# Reading an interface: a minibinder against a SnoaL-like protein

The target is a SnoaL-like domain-containing protein from Chitinophagaceae, and the sequence shown may represent just one of its domains. The site is formed mostly by strands rich in aromatic and branched hydrophobic side chains, with loops at its edges.

Target sequence: MRKILLGTIWVLMLAACKDQAAEKTAPTAIAGESTSTPPPVEFADQKYIDMGKKALEQFAAGNIDGWASMFAENIKFRWSAGDSLTGKAEVVKYWKDRRANVIESIEVSNDIWLPVKINEPQSIESKGTWLLNWHRVKATYKNKESLTFWVHIDMHYNNEGQVDEVIQYVDRAPIQAAVAKKK

Starting binder, 73 residues: HDEAEELRRQLRKLRRKKDQVEMALKIFKKFADDNGNNGDNGHFRFVMSILKALLDYAEREIERLERRLAKMS

Modelled complex:
């Protein structure tokens, strides 16, 4: 219902512009009245929010295999600083190592989810479905240090409904400093 | 009128989504500023571009629906 109503309003608003154009144009079978141009970026299906929340819960609980269950085999996991991991096996290995050896616990709060559909590229990044997420993390590390910080994540879904790209935005300098401290 | 009720429901939904985009934008701007990245990083520009485009979309849709409701009264 929400998608139909949004699509109808969008089409009706374009039709309102066509009403002015139609007053000066002949009726044409291929007519501009059918030119419903989607916006460059629009809201995507709410189902992605539930999928994202479940994955985040699994990650916070230390269930890396569950968190990675929706990943494509060729996934790229990127940080905003420019480094990356390629392939599901490498991503899972990295995060299992961090959960086992660096992170004692994670508590998530204040999560914000925006499912978006990119119809016109906004950068070199792929168009299509992206799920954007912000959340606060309280992380306790194996050395007993604790930090609270914001994390932003972009997740791209391929046509098979799998996550084939992740971009994580987090300032890792304070984390590295905290983890380096001796108890 | 059923049509007016449907438009009001759509407006409430869009206003909530706009509020979410505004909150996300505020958080992300502060996050970028705190990290010394005022839009110089291409990844940060990607997210900023998305949020601004969504905000523009939501604002235009709200205005169109408000005008349509006003004509029905």
């Amino acid at each position: 219902m929400r998608k139909i109503l949004l699509g109808t309003i969008w089409v009706l608003m374009l039709a309102a512009c066509k009403d002015q154009a139609a007053e000066k144009t002949a009726p044409t079978a291929i007519a501009g009245e059918s030119t419903s141009t989607p916006p460059p970026v629009e809201f995507a299906d709410q189902k992605y929010i539930d999928m994202g929340k479940k994955a985040l819960e699994q990650f916070a609980a230390g269930n890396i295999d569950g968190w990675a269950s929706m990943f494509a085999e060729n996934i790229k996991f990127r940080w905003s600083a420019g480094d990356s991991l390629t392939g599901k096996a490498e991503v899972v290995k990295y995060w299992k190592d961090r959960r086992a050896n660096v992170i004692e616990s994670i508590e998530v709060s204040n999560d914000i989810w925006l499912p978006v559909k990119i119809n016109e590229p906004q950068s070199i990044e792929s168009k299509g479905t992206w799920l954007l997420n912000w959340h606060r993390v309280k992380a306790t590390y194996k050395n007993k240090e604790s930090l609270t910080f914001w994390v932003h994540i972009d997740m791209h879904y391929n046509n098979e409904g799998q996550v084939d790209e992740v971009i994580q935005y987090v300032d890792r300098a304070p984390i590295q400093a905290a983890v380096a401290k001796k108890k | 009128h059923d049509e007016a009720e449907e438009l009001r429901r759509q407006l409430r939904k869009l206003r909530r989504k706009k509020d979410q985009v505004e909150m996300a934008l505020k958080i992300f701007k502060k996050f970028a500023d705190d990290n010394g990245n005022n839009g110089d990083n291409g990844h940060f520009r990607f997210v900023m571009s998305i949020l601004k485009a969504l905000l523009d979309y939501a604002e235009r849709e709200i205005e169109r629906l408000e005008r349509r409701l006003a004509k029905m009264s």

The binder lays two helices across the site. Helix 1 meets target Phe43, Trp134 and Trp150, while helix 2 runs from target Ser80 and Tyr169 past Ile118 to Val41.

All structures and changes in binding here come from computer prediction, with no laboratory measurement. Each variant carries one binder mutation and is compared with the template, the best design so far.

## 1. Phe44Asn

Binder Phe44, in helix 2, rests against target Tyr169. With asparagine here, predicted affinity falls. Asn44 only grazes the tyrosine, the binder shifts, and its Asn41 loses a hydrogen bond to the backbone of target Ser80. A small amide probably cannot replace the ring's broad nonpolar surface. The template keeps Phe44.

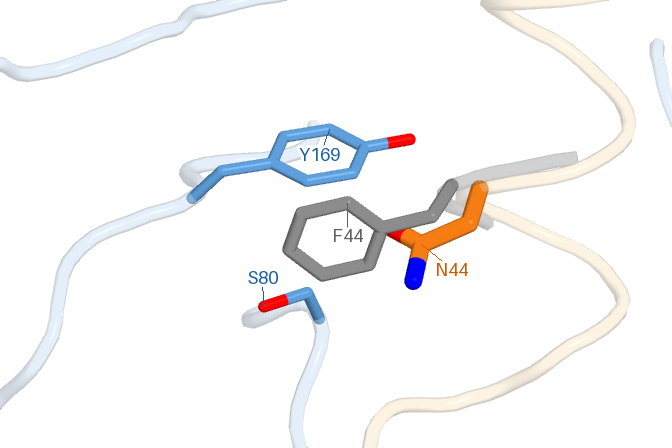
Phe44Asn near target Ser80 and Tyr169, with the old side chain in gray, the new one in orange and target residues in blue. Only one of the repeated predictions is pictured each time, with dashes for its possible hydrogen bonds; the text follows the consensus of the predictions, so the two can differ.

## 2. Phe44Gly

Glycine removes the same ring from beside target Tyr169, leaving no side chain. This variant is a poorer predicted binder and is dropped. Gly44 makes no lasting target contact, and binder Val47 also leaves Tyr169. Both substitutions suggest that the ring helps seat helix 2, and glycine may additionally loosen the helix.

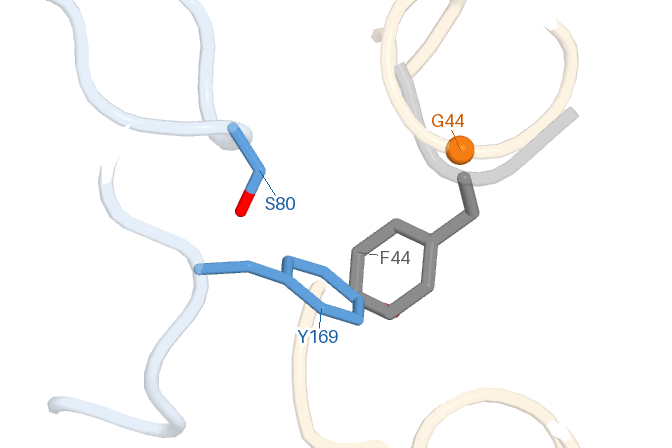
Phe44Gly beside target Ser80 and Tyr169.

## 3. Phe28Met

In helix 1, binder Phe28 touches target Trp134, His152 and Tyr169. Methionine leaves predicted affinity about the same, so the template stands. Met28 reaches the same partners, while the binder settles differently, gaining contacts through Phe31 and losing others through His43 and Val47. An aromatic ring appears dispensable here.

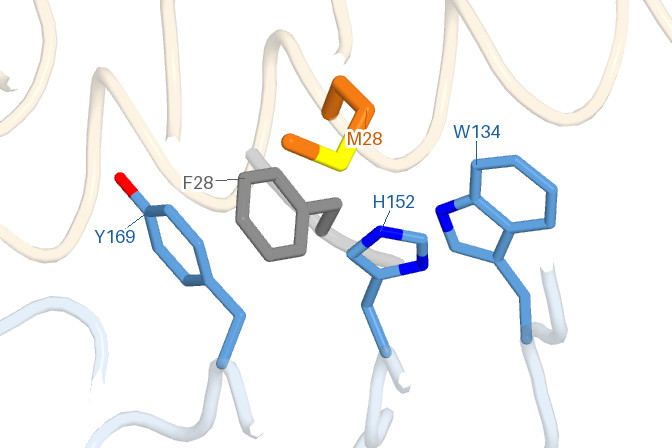
Phe28Met among target Trp134, His152 and Tyr169.

## 4. Phe28Gln

Glutamine puts a polar amide in place of the ring that meets target Trp134, His152 and Tyr169. Predicted affinity rises. Gln28 hydrogen-bonds to Trp134 and still touches His152, and in the shifted complex binder Phe31 reaches target Val151 and His152.

Methionine is similar in length and brings a similar Phe31 gain, so the hydrogen bond is the likelier source of the benefit. It comes despite binder Asp34 approaching the likewise negative target Asp171. This variant becomes the template.

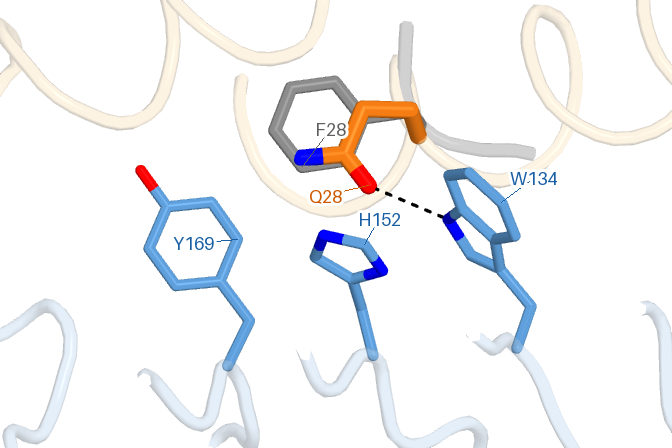
Phe28Gln with target Trp134, His152 and Tyr169, the old binder superimposed on the new pose.

## 5. Lys17Gln

Binder Lys17, in helix 1, lies against target Phe43. The predicted effect of glutamine is neutral, and the mutation is not kept. Although the binder moves, Gln17 retains the contact, which suggests that it relies on the side chain's carbon stem more than its charge.

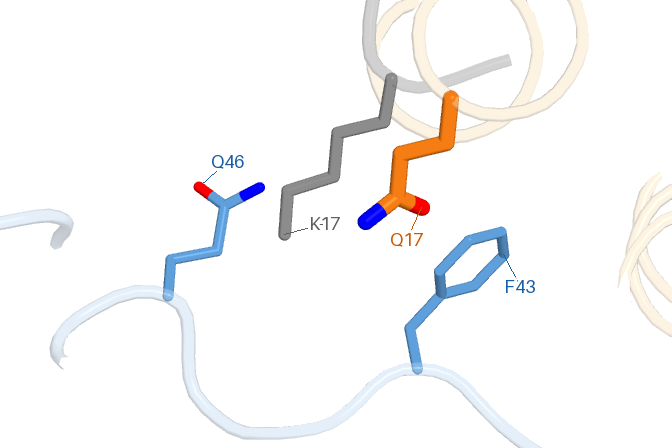
Lys17Gln near target Phe43 and Gln46.

## 6. Phe46Tyr

Binder Phe46, in helix 2, sits among target Ile118, Ser123, Glu125 and Trp130. Tyrosine adds a hydroxyl to its ring. Predicted affinity is far lower, and Phe46 stays. Tyr46 merely brushes Ile118 and Trp130, and the displaced binder loses the hydrogen bond from its Ser49 to target Gln122. The longer rigid side chain, with a polar tip to satisfy, probably does not fit.

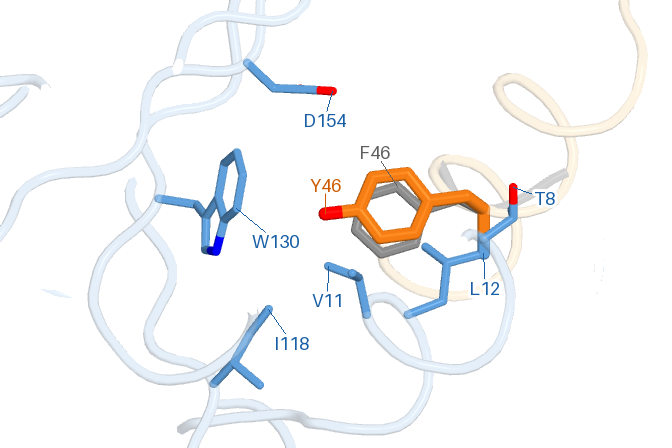
Phe46Tyr with target residues including Ile118, Trp130 and Asp154, the old binder overlaid on the new pose.

## 7. Ala24Pro

Binder Ala24 presents its methyl group to target Trp134 from helix 1. Proline here is expected to hurt, and is not adopted. Pro24 keeps that contact and adds target Ile112, but the binder shifts and its Ser49 loses the bond to target Gln122. Proline lacks the backbone NH that a helix needs, so distortion may outweigh the added contact.

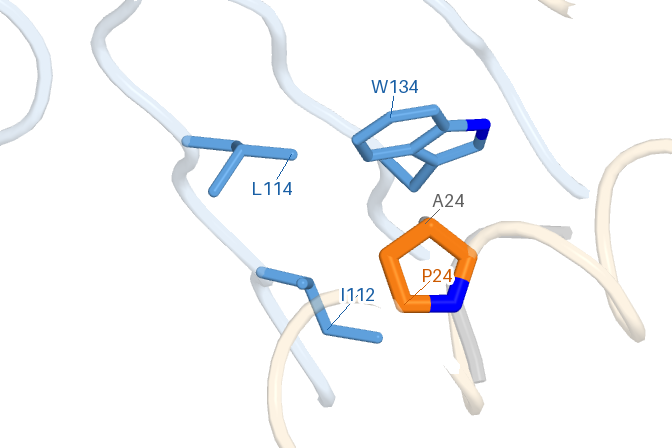
Ala24Pro near target Ile112, Leu114 and Trp134.

## 8. Phe46Met

Methionine offers a flexible chain where binder Phe46 meets target Ile118, Ser123, Glu125 and Trp130. The result is a better predicted binder and the new template. Met46 lies along the target's Ser123, Ile124 and Glu125 loop and reaches Ile167. Binder Leu14, Ile50 and Ala53 gain contacts with target Phe43, Glu125 and Gln122, respectively, though binder Gln28 leaves target His152 and Ser49 loses its hydrogen bond.

A pliable nonpolar chain seems to follow this loop better than either ring. Binder Asp34 also moves away from target Asp171, but that happens with Phe46Tyr too and cannot alone explain the gain.

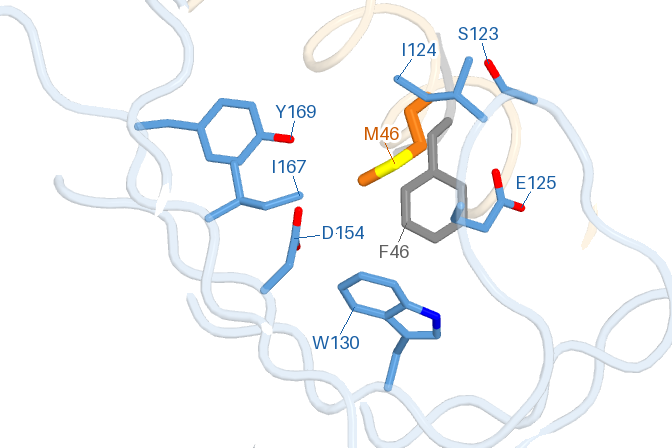
Phe46Met among target residues including Ser123, Ile124, Glu125 and Ile167.

## 9. Asn35Ser

Binder Asn35, in helix 1, touches target Asp171. Shortening it to serine leaves predicted affinity essentially unchanged. Ser35 has no steady partner on the target, so this edge contact seems to contribute little. Asn35 is retained.

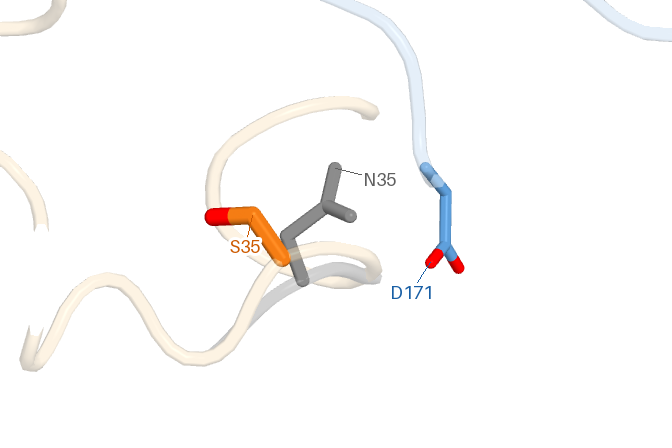
Asn35Ser beside target Asp171.

## 10. Lys17Gln

This mutation returns on the template containing Met46, where binder Lys17 still touches target Phe43. Predicted affinity again holds level. Gln17 preserves the contact, while binder Met46 slips off target Ile167. The charge looks unimportant in both backgrounds, and the template keeps lysine.

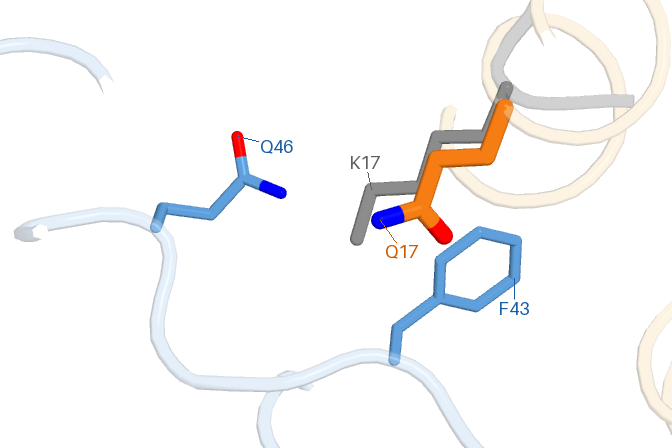
Lys17Gln in the Met46 background, near target Phe43 and Gln46.

## 11. Ile27Gln

Binder Ile27, in helix 1, leans on target Trp134 and Trp150. Glutamine is expected neither to help nor to hurt, and is not carried forward. Gln27 keeps both partners and adds target Ile112, while binder Met46 loses target Ile167. Its methylene groups apparently cover the rings adequately, but unlike Gln28 it forms no hydrogen bond with the target.

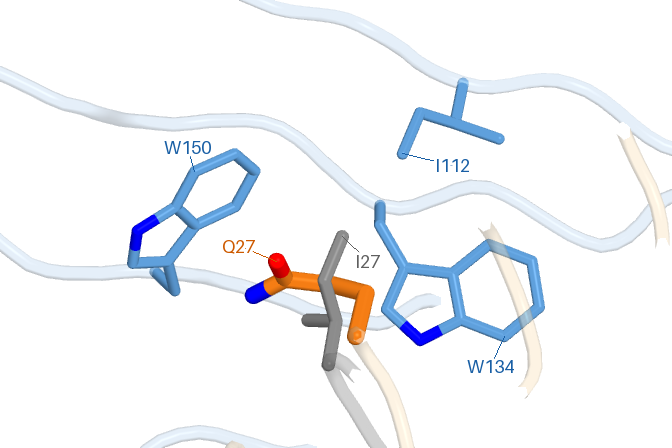
Ile27Gln against target Ile112, Trp134 and Trp150.

## 12. Ile50Leu

In helix 2, binder Ile50 contacts target Ile118 and Glu125. With its isomer leucine, predicted affinity is lower. Leu50 holds Ile118 but loses Glu125, and binder Met46 parts from target Ser123. Branching close to the backbone probably suits this space, since size and hydrophobicity hardly change. Ile50 stays.

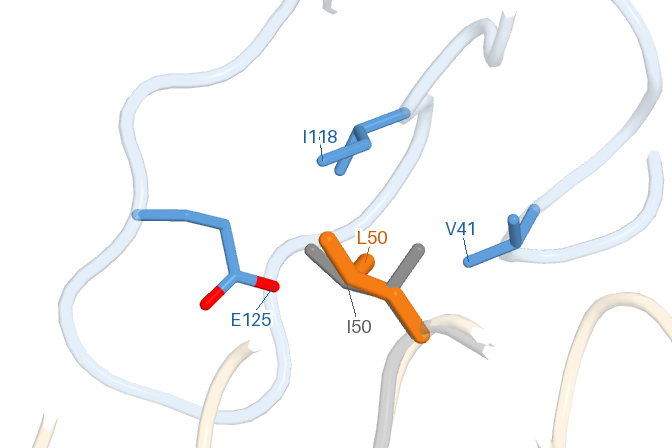
Ile50Leu with target Val41, Ile118 and Glu125, the old binder aligned to the new pose.

## 13. Asp40Arg

Binder Asp40, in a loop, only skims target Ser80. Reversing its charge with arginine makes no appreciable difference to predicted affinity, so the template is unchanged. Arg40 finds no stable target contact, although binder Asn41 regains its bond to the Ser80 backbone. The position probably faces mostly solvent.

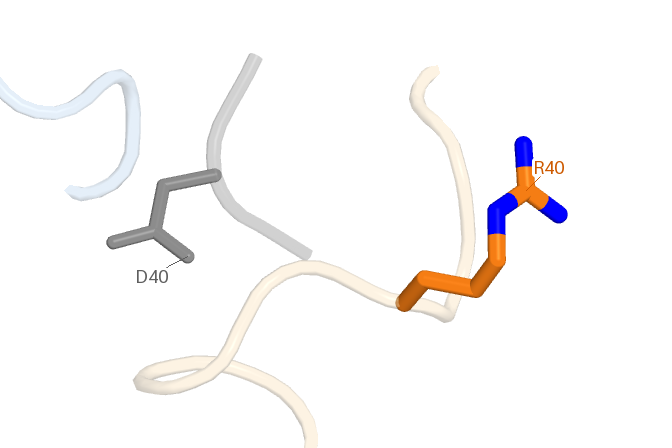
Asp40Arg, the old binder superimposed on the new pose, with no target residue near enough to draw.

## 14. Ala53Ile

Binder Ala53, in helix 2, touches target Val41 and Gln122. The predicted effect of isoleucine is negative, and alanine is kept. Ile53 meets target Pro40 and Val41 but loses Gln122. The binder moves, forming some new contacts while pulling its Met46 from target Ser123 and Ile124. The added bulk likely keeps the helix from sitting as closely.

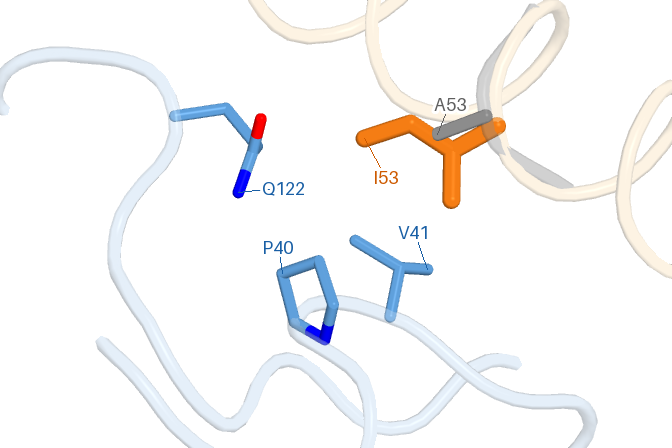
Ala53Ile near target Pro40, Val41 and Gln122, the old binder overlaid on the new pose.

## 15. Gln28Pro

Binder Gln28 hydrogen-bonds to target Trp134. On replacing it with proline, predicted affinity falls sharply. Pro28 only grazes target Trp150, and the shifted binder loses contacts through Leu14 and Met46 too. Phenylalanine and methionine also lack the hydrogen bond, so its loss is probably compounded by proline's short reach and strain on the helix. Gln28 remains.

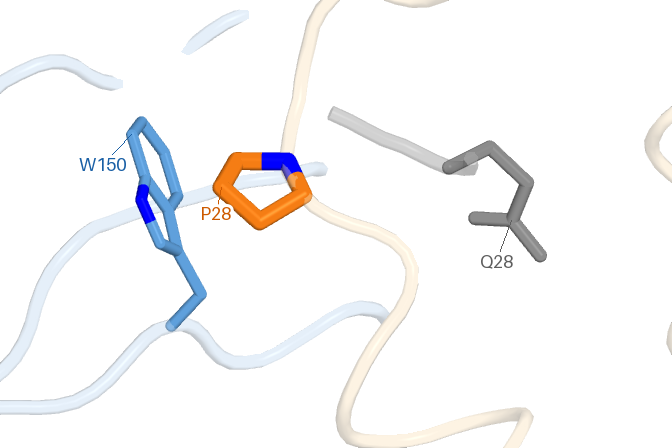
Gln28Pro near target Trp150, the old binder aligned to the new pose.

## 16. Phe31Leu

Binder Phe31, in helix 1, spreads over target Trp150, Val151, His152 and Tyr169. Leucine is expected to help, and this variant becomes the template. Leu31 touches only Trp150 and Tyr169, yet binder His43 in helix 2 now hydrogen-bonds to target Ser80 and Asp154. The smaller side chain may let the neighboring helix settle into those bonds, so a residue's own contacts are an incomplete guide to its value.

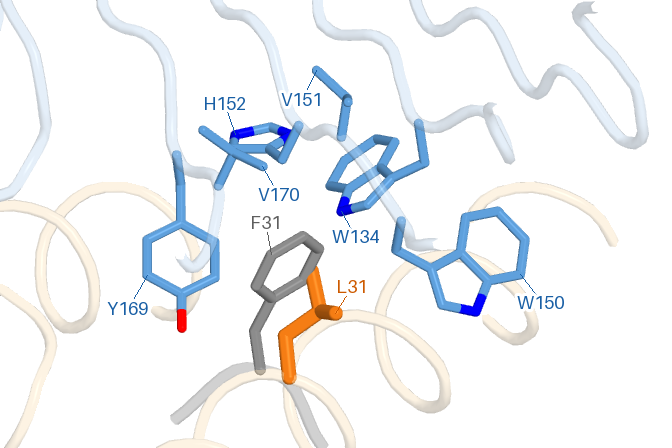
Phe31Leu among target residues including Trp150, Val151, His152 and Tyr169.

## 17. Met46Arg

Binder Met46 contacts target Ser123, Ile124, Glu125 and Ile167. Arginine, also flexible but longer and charged, gives a poorer predicted binder and is not kept. Arg46 stays near Ser123 and Glu125 but loses both isoleucines. As the binder shifts, its His43 trades the bonds to target Ser80 and Asp154 for a backbone bond to Tyr169. Flexibility alone seems insufficient, and the nearby glutamate apparently does not repay the lost nonpolar contact.

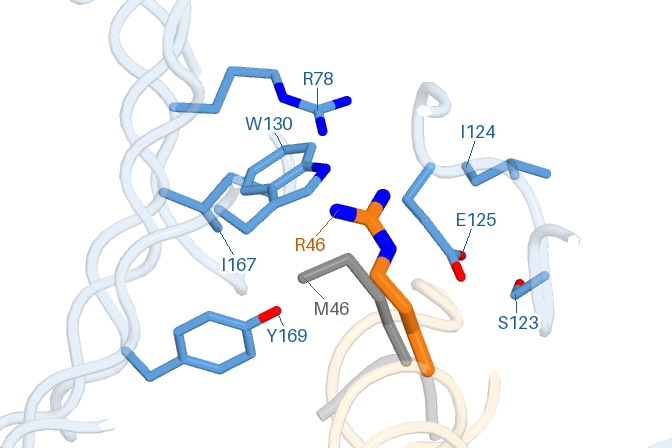
Met46Arg among target residues including Ser123, Ile124, Glu125 and Ile167.

## What the target asks of a binder

The best design carries Phe28Gln, Phe31Leu and Phe46Met. Its predicted affinity is far higher than that of the start, and its interface is modelled with confidence.

Final sequence: HDEAEELRRQLRKLRRKKDQVEMALKIQKKLADDNGNNGDNGHFRMVMSILKALLDYAEREIERLERRLAKMS

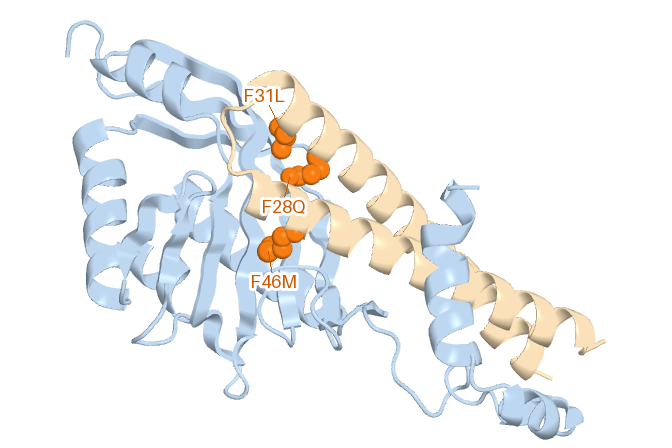
The final complex, with the target in pale blue, the binder in pale orange and the side chains that differ from the start as orange spheres.

On binder helix 1, the predictions favor glutamine at 28 to hydrogen-bond with target Trp134, leucine at 31 against target Trp150 and Tyr169, and alanine over proline at 24. On helix 2, they favor flexible, nonpolar methionine at 46 along the target loop, isoleucine at 50 against target Ile118 and Glu125, and a small residue at 53. Phenylalanine is preferred at 44 in the starting design, though it has no steady target contact in the final model.

Binder His43 supplies hydrogen bonds to target Ser80 and Asp154, while binder Val21, Leu54 and Tyr57 help cover target Phe43. These positions are untested, so their importance is inferred from structure alone. Binder positions 17, 27, 35 and 40 tolerate the substitutions tried.

The predictions argue against proline within helix 1, tyrosine or arginine at 46, leucine at 50, added bulk at 53, and asparagine or glycine at 44. Although the site is rich in aromatic rings, they favor replacing the binder's own rings at 28, 31 and 46 with slimmer side chains.